# Mutations in a minibinder against a response regulator receiver protein

The target was a response regulator receiver protein from the Patescibacteria group.

Target sequence: MTKIVIIDDNEAILEAVKIALDGFGYEVLTSTKGEMFIPTIARIQPAVVLLDLLLSGEDGGEVAKALRKNNDTKNIPIILISADPSAEKIAKDSGIEGFLSKPFDLDRLLAVVDDCVCN

Starting binder sequence: SKNLSDEEKAEVIAQQMKDQLLAMGTEEEKNNSDIIITEDEEEGEYEITIRLPKPVAERFDKQPRMKAVLEKFKQKLEKKYGLRVRVRYKKK

Folding the sequences together gives this model.
């Protein structure tokens, strides 16, 4: 089963994404913490990481950098999630595979995830 | 949590449904949404009306996936609290 990781400090977003993606046959793992979850990400090798830029007590951009520095996670696609539209340009300039602006609808989420999983 | 009255359970369910719908919304959208709860004494059910600002309501009307997710979420809450509810979404 294709595994998806989502990192966001908003538990309601995590629940909505999990329900939506489970309905499409994905196995979804959620975390409110970024860097602490990297060892788990390295072990499970998800097809994509959905990463919120604003995390309580963490900078999602630094989590993305940490994923790229780790040999076991550096090739895993990252989709950044942000309410700040200027972050899309930053994602593009950093070679991040996808960007999802808040507010987003779940059909848009599924499309972005499917694109990353299927290339 | 297990000792909540049915009215208190309906209030918890309603708030969690609102939070779930608006999880991807702006803070202003969350602050401008509200909840009305009524009891249907003859059927022993609670009706939860979530009133949404016009932009949120219009966006929600065009998201069949979100509607399906919210229905599944409602069913999970009904099972967790042992209370059957009806949920409606209305434009403010």
């Amino acid at each position: 089963m294709t595994k998806i990781v989502i990192i966001d400090d908003n538990e309601a977003i995590l629940e909505a994404v999990k329900i939506a993606l489970d309905g499409f046959g994905y196995e979804v793992l959620t975390s409110t913490k970024g860097e602490m979850f990297i060892p788990t990400i390295a072990r499970i090798q998800p097809a994509v990481v959905l990463l919120d830029l604003l995390l309580s007590g963490e900078d999602g951009g630094e989590v993305a950098k940490a994923l790229r520095k780790n040999n076991d996670t550096k090739n895993i696609p990252i989709i950044l999630i942000s309410a700040d539209p200027s972050a899309e340009k930053i994602a593009k300039d950093s070679g991040i595979e996808g960007f999802l602006s808040k507010p987003f609808d779940l059909d848009r989420l599924l499309a972005v995830v499917d694109d990353c999983v299927c290339n | 949590s297990k000792n909540l009255s049915d009215e208190e359970k309906a209030e918890v369910i309603a708030q969690q449904m609102k939070d779930q719908l608006l999880a991807m919304g702006t803070e202003e959208e969350k602050n401008n949404s509200d909840i009305i709860i009524t009891e249907d004494e003859e059927e022993g059910e609670y009706e939860i009306t979530i009133r949404l600002p016009k932009p949120v309501a219009e966006r929600f009307d065009k998201q069949p996936r979100m509607k399906a997710v919210l229905e599944k979420f409602k069913q999970k809450l009904e099972k967790k609290y042992g209370l059957r509810v009806r949920v409606r979404y209305k434009k403010k």

All structures and changes in binding were computational predictions, and none was checked by experiment.

## Round 1: Q20A

For Q20A, predicted binding to the target was much higher. The starting binder could not be placed reliably, whereas the mutant docked with its A20, in helix 1, grazing target A12 and A16. A small side chain probably let the helices approach closely. The mutant became the parent sequence.

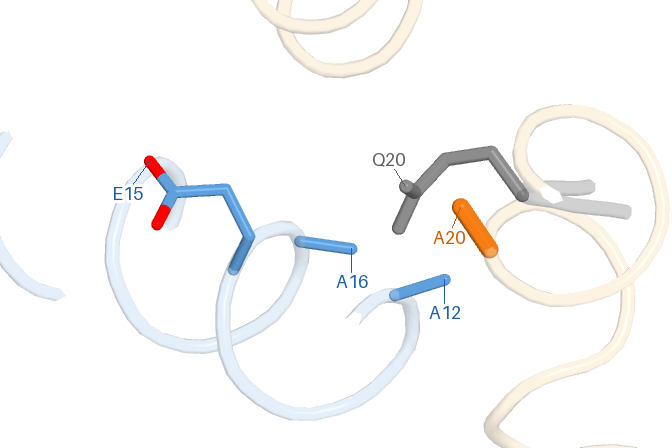
Q20A near target A12, E15 and A16, with the old side chain gray, the new one orange and target residues blue. Each close-up shows one of several predicted models, with close polar atoms joined by dashes; a bond that most other predictions lack is treated as absent in the text.

## Round 2: T26M

T26M seemed to diminish predicted affinity sharply. Binder loop residue T26 had rested against target P103, which methionine only brushed. Contacts formed elsewhere, but binder D19 lost its hydrogen bond to target N10, and binder M24 left target D105. The longer side chain may have unseated the loop, and it was discarded.

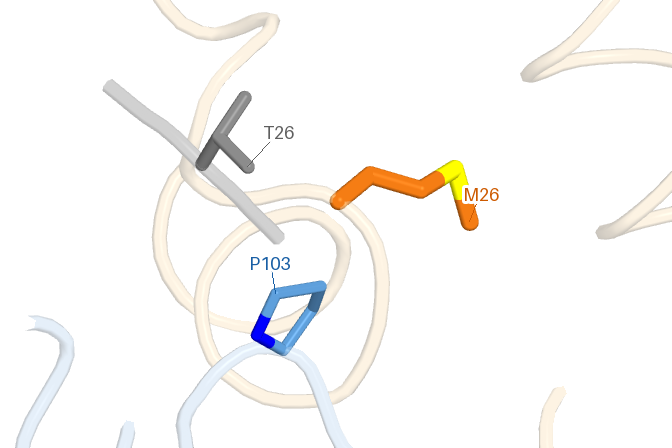
T26M beside target P103, with the parent binder superposed on the new pose.

## Round 3: M24A

In summary, M24A was a predicted setback. In the binder loop, M24 had contacted target F104, D105 and L106. Alanine kept the packing and backbone hydrogen bond with F104 but no longer reached the others, suggesting that side-chain bulk mattered here. Methionine was retained.

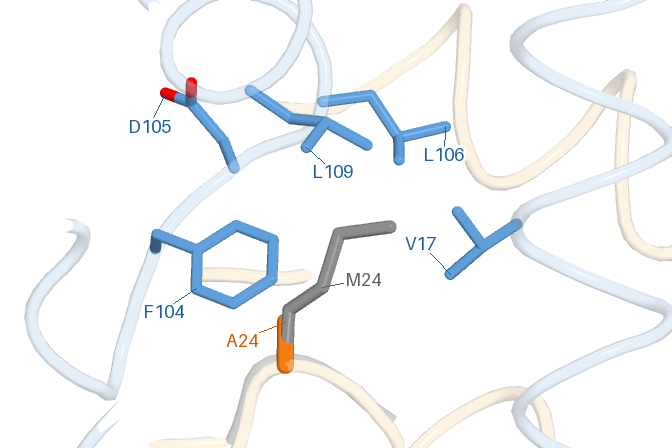
M24A with target V17, F104, D105, L106 and L109.

## Round 4: R65M

With R65M, predicted binding went down. R65, in binder helix 4, had lain against target F24 and L106 and formed a salt bridge with target D107. Methionine kept the packing and added target L110 but could not pair with the aspartate. These contacts did not establish whether the lost charge was responsible. The mutation was dropped.

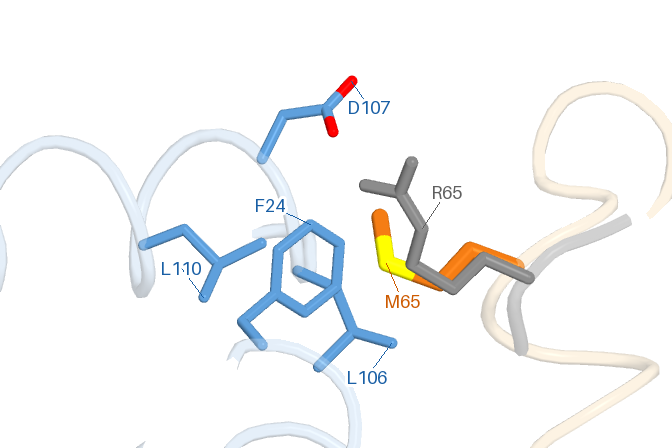
R65M with target F24, L106, D107 and L110.

## Round 5: M24F

The computed effect of M24F was favorable for binding. Phenylalanine preserved the backbone hydrogen bond to target F104 and the packing against F104 and L106, while exchanging contact with target D105 for V17 and L109. The aromatic ring probably filled this hydrophobic patch more fully than methionine or alanine. M24F entered the parent sequence.

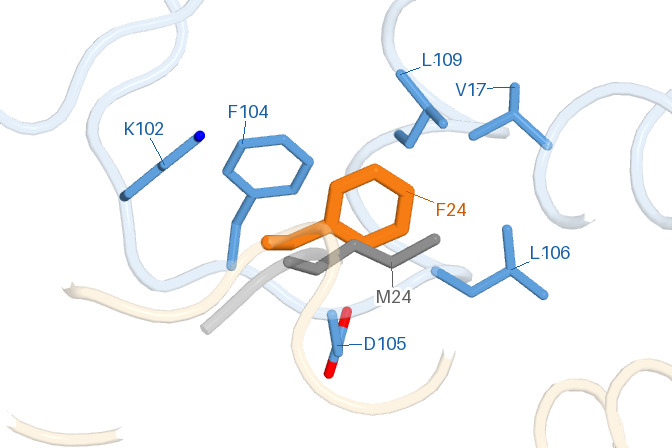
M24F with target V17, F104, L106 and L109.

## Round 6: F73Y

According to the structural model, F73Y left binding essentially unaffected. Either ring, projecting from binder helix 4, lay against target A12, E15 and I19, so the added hydroxyl appeared to be accommodated without benefit. Phenylalanine was kept.

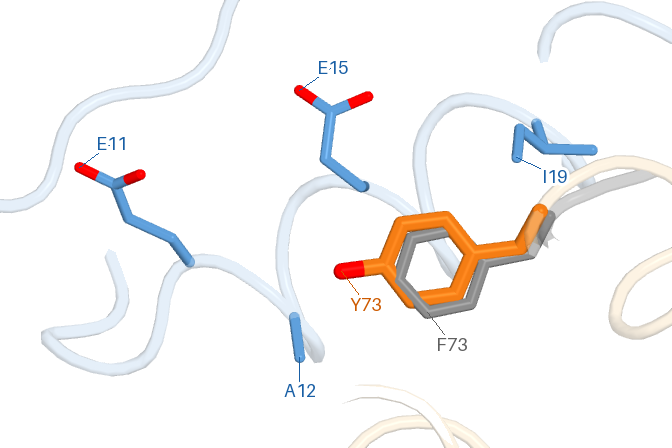
F73Y with target E11, A12, E15 and I19.

## Round 7: F24A and V69K

For F24A with V69K, predicted binding was much lower, and no reliable complex emerged. Binder F24 had occupied the patch of target V17, F104, L106 and L109, while V69, in binder helix 4, had covered target A16, I19 and A20. Removing the ring and placing a charge against nonpolar residues could each have hurt. Neither mutation was kept.

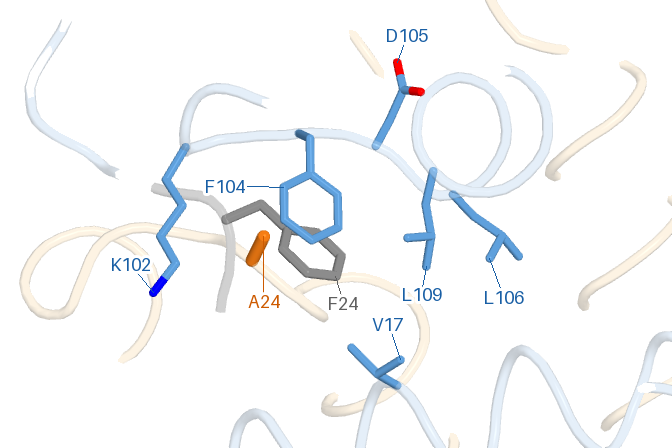
F24A with target V17, F104, L106 and L109.

## Round 8: K72W

K72W seemed to diminish modelled affinity greatly. K72, in binder helix 4, had leaned on target I19, but the mutant could not be docked with confidence. The rigid indole may have been too bulky for a site that admitted a flexible chain. Lysine was retained.

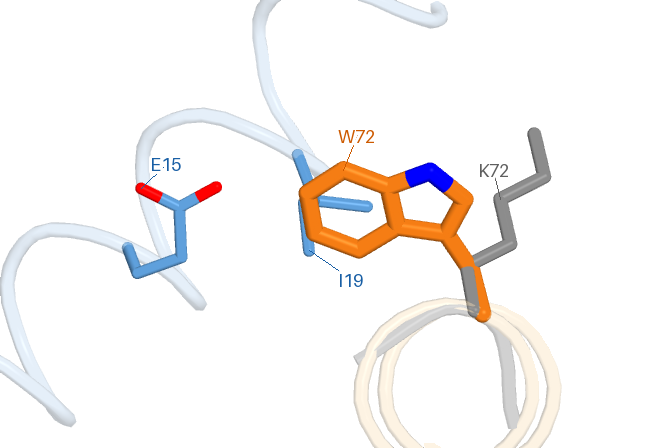
K72W near target E15 and I19, with the mutant superposed on the parent pose.

## Round 9: A23S and T26P

Taken together, A23S and T26P were a large predicted setback. In the binder loop, serine kept alanine's contact with target I13 and added hydrogen bonds with target N10 and K102, the latter involving backbone. Proline, like threonine, met target P103. Despite new packing elsewhere, binder Q16 lost target A12, binder F24 lost target L109, and binder D19 lost its hydrogen bond to target N10. The loop may have settled less favorably, though neither mutation could be singled out. Both were discarded.

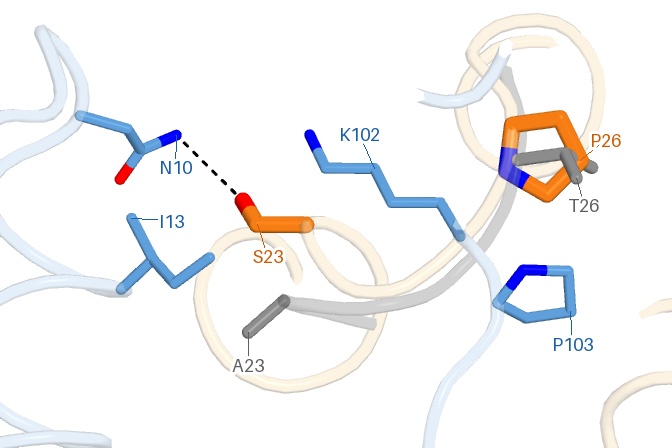
A23S and T26P with target N10, I13, K102 and P103.

## Round 10: F24A and R65K

With F24A and R65K, predicted binding went down steeply. Lysine reproduced arginine's contact with target F24 and salt bridge with target D107. Binder A24 held on to target F104 but lost V17, L106 and L109, and binder T26 slipped off target P103. The missing ring was a plausible cause, consistent with round 3, although the mutations were not separated. The parent sequence was unchanged.

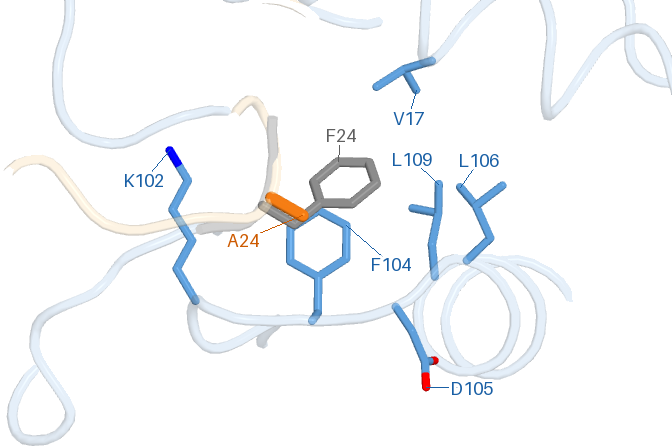
F24A amid target V17, K102, F104, D105, L106 and L109.

## Round 11: K72W and F73D

The computed effect of K72W with F73D was strongly unfavorable for binding, and the binder's placement became uncertain. Binder K72 and F73 had both contacted target I19, with F73 also covering target A12 and E15. Aspartate might have been repelled by E15, but K72W alone had already disrupted docking, so the contribution of F73D remained unknown. Both were dropped.

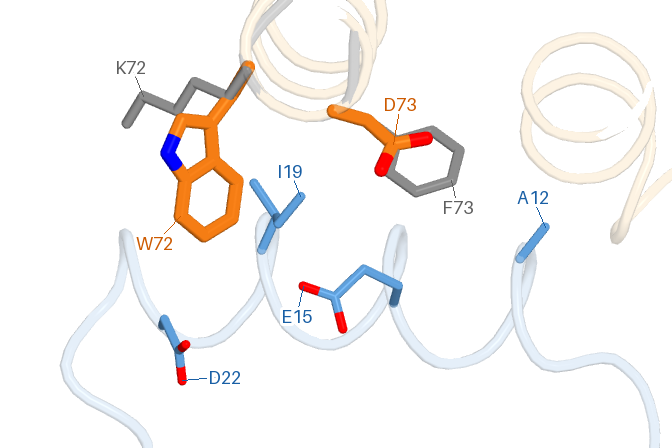
K72W and F73D near target A12, E15, I19 and D22, with the mutant superposed on the parent pose.

## Round 12: Q63I

According to the structural model, Q63I greatly decreased binding. Binder loop residue Q63 had touched target D105 and hydrogen-bonded to the backbone of target L106. Isoleucine, whose side chain cannot form that bond, instead met target A20, G23, F24 and L106 in a shifted pose. Hydrogen bonds from binder D19 to target N10 and from binder F24 to target F104 disappeared, and new packing apparently did not compensate. Glutamine was retained.

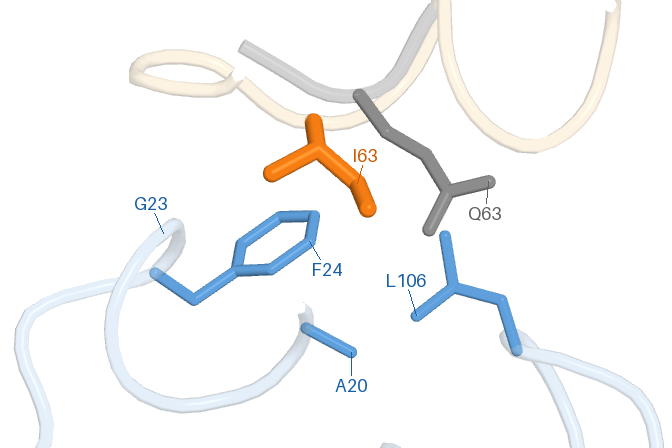
Q63I with target A20, G23, F24 and L106, with the parent binder superposed on the new pose.

## Round 13: R59V

For R59V, predicted binding was much lower. R59, in binder helix 3, had only skimmed target P103, and valine made no persistent contact. Binder F24 lost target L109, binder T26 lost target P103, and binder Q63 lost its hydrogen bond to target L106. The arginine's own contact did not explain so large a drop, which suggested an indirect role in supporting the loops. It was retained.

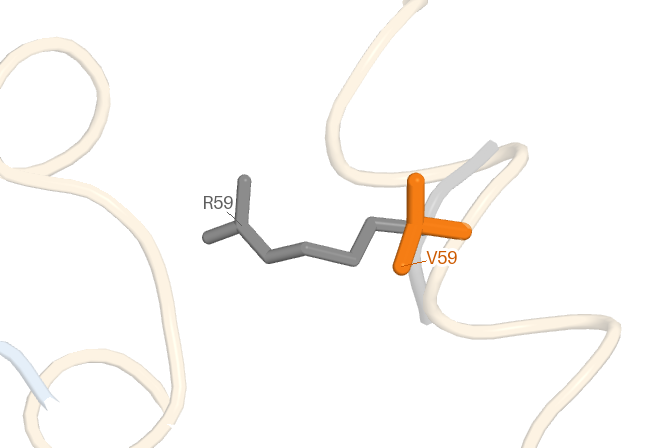
R59V with the parent binder superposed on the new pose and no target residue near enough to be drawn.

## Round 14: D19Q

D19Q seemed to leave predicted affinity intact. In binder helix 1, glutamine gave up aspartate's packing against target N10 but maintained a hydrogen bond to it. A neutral polar group therefore appeared sufficient. The parent sequence kept D19.

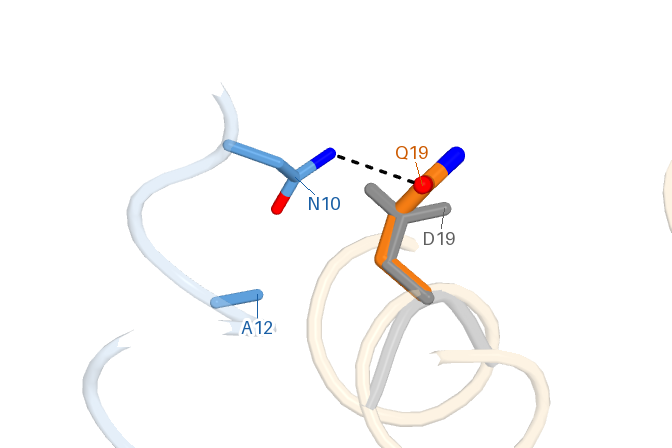
D19Q with target N10 and A12.

## Round 15: R65E

Overall, R65E was predicted to be a neutral change. Glutamate lost arginine's contact with target F24 and replaced the salt bridge to target D107 with a nearby like charge. The contacts did not explain this tolerance, but the bridge appeared dispensable. Given the result for methionine in an earlier parent sequence, polarity may have mattered more than the sign of the charge. R65 was kept.

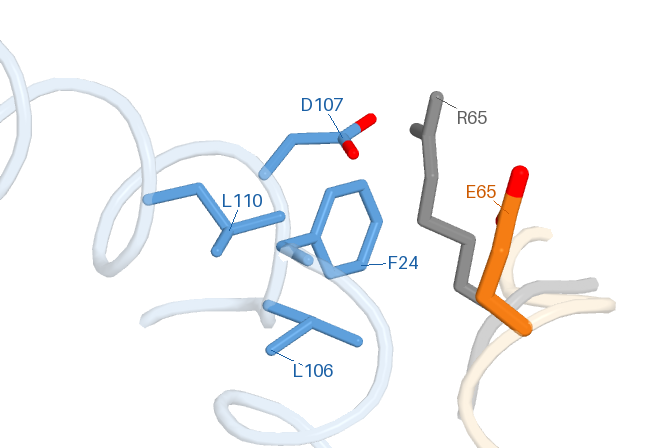
R65E with target F24, L106, D107 and L110.

## Round 16: L21A and K30R

With L21A and K30R, predicted binding went up. Position 21, in binder helix 1, made no lasting target contact before or after. K30, in binder helix 2, had sat near the like charge of target K102, whereas arginine stayed clear of the target. Reduced repulsion or altered packing within the binder could have helped, but neither mutation was tested alone. Both entered the parent sequence.

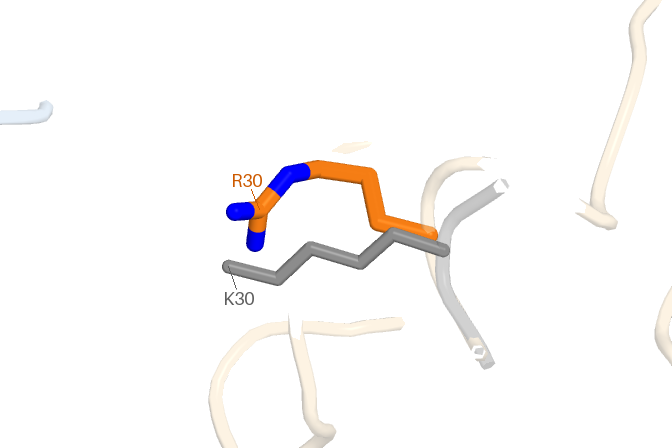
K30R, with no target residue near enough to be drawn.

## Round 17: A20L

The computed effect of A20L was strongly unfavorable for binding. Where alanine had grazed target A12 and A16, leucine pressed against target E15 and A16. New contacts appeared elsewhere, but binder Q16 lost target A12 and binder D19 lost target N10. Like the original glutamine, leucine was probably too large for this close approach. Alanine was retained.

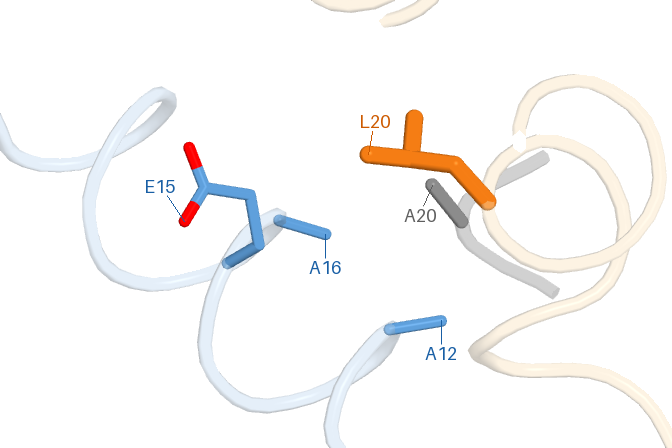
A20L with target A12, E15 and A16.

## Round 18: K72R

According to the structural model, K72R left binding about the same. Arginine lay against target I19 as lysine had, suggesting that either long, flexible, charged side chain fitted where tryptophan had not. The mutation was not carried forward.

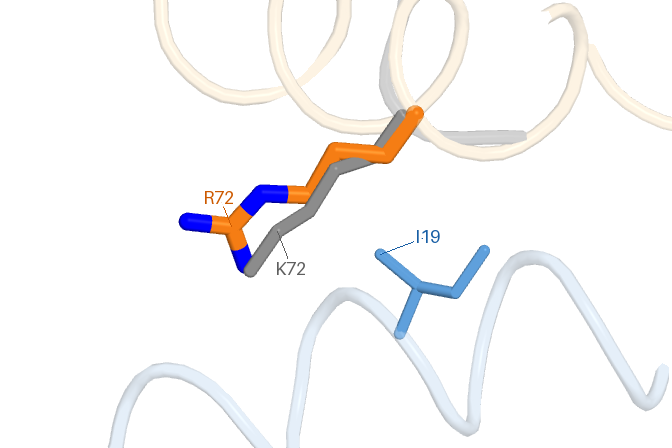
K72R beside target I19.

## Final design

The best design carried Q20A, L21A, M24F and K30R. It had a confidently modelled interface and was predicted to bind far better than the starting binder.

Final binder sequence: SKNLSDEEKAEVIAQQMKDAALAFGTEEERNNSDIIITEDEEEGEYEITIRLPKPVAERFDKQPRMKAVLEKFKQKLEKKYGLRVRVRYKKK

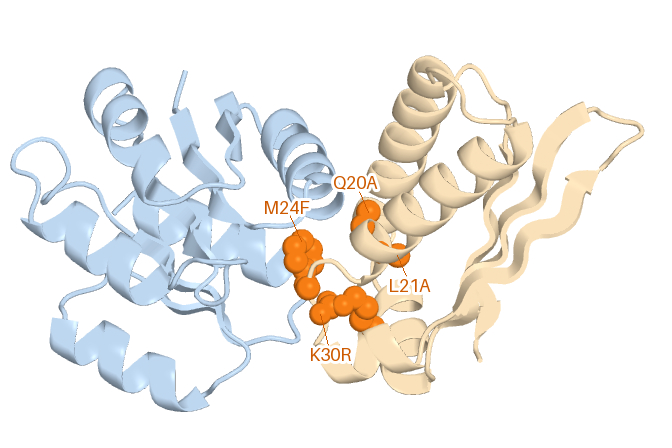
The final complex, with the target pale blue, the binder pale orange and side chains differing from the start shown as orange spheres.

## What the predictions favored

The predictions favored a large hydrophobic residue at binder position 24, where phenylalanine reached target V17, F104, L106 and L109 while its backbone paired with F104. Binder position 20 called for a small residue, such as alanine, opposite target A12 and A16. In binder helix 4, V69, a flexible lysine or arginine at 72 and an aromatic ring at 73 covered the surface around target I19. Binder K76, which was never varied, formed a salt bridge with target E15.

Around this core, the better designs kept a hydrogen-bonding side chain at binder position 19 for target N10, binder A23 against target I13, and binder T26, R59 and Q63 along the target loop from K102 to D105. Binder position 65 tolerated either charge, and L21A and K30R were favored as a pair.

Within the binder, the predictions argued against enlarging position 20, shrinking position 24, placing tryptophan at 72, or making the nonpolar substitutions tried at 26, 59, 63 and 65. Charges at 69 and 73 and serine at 23 also appeared only in poorer designs, although always alongside another mutation.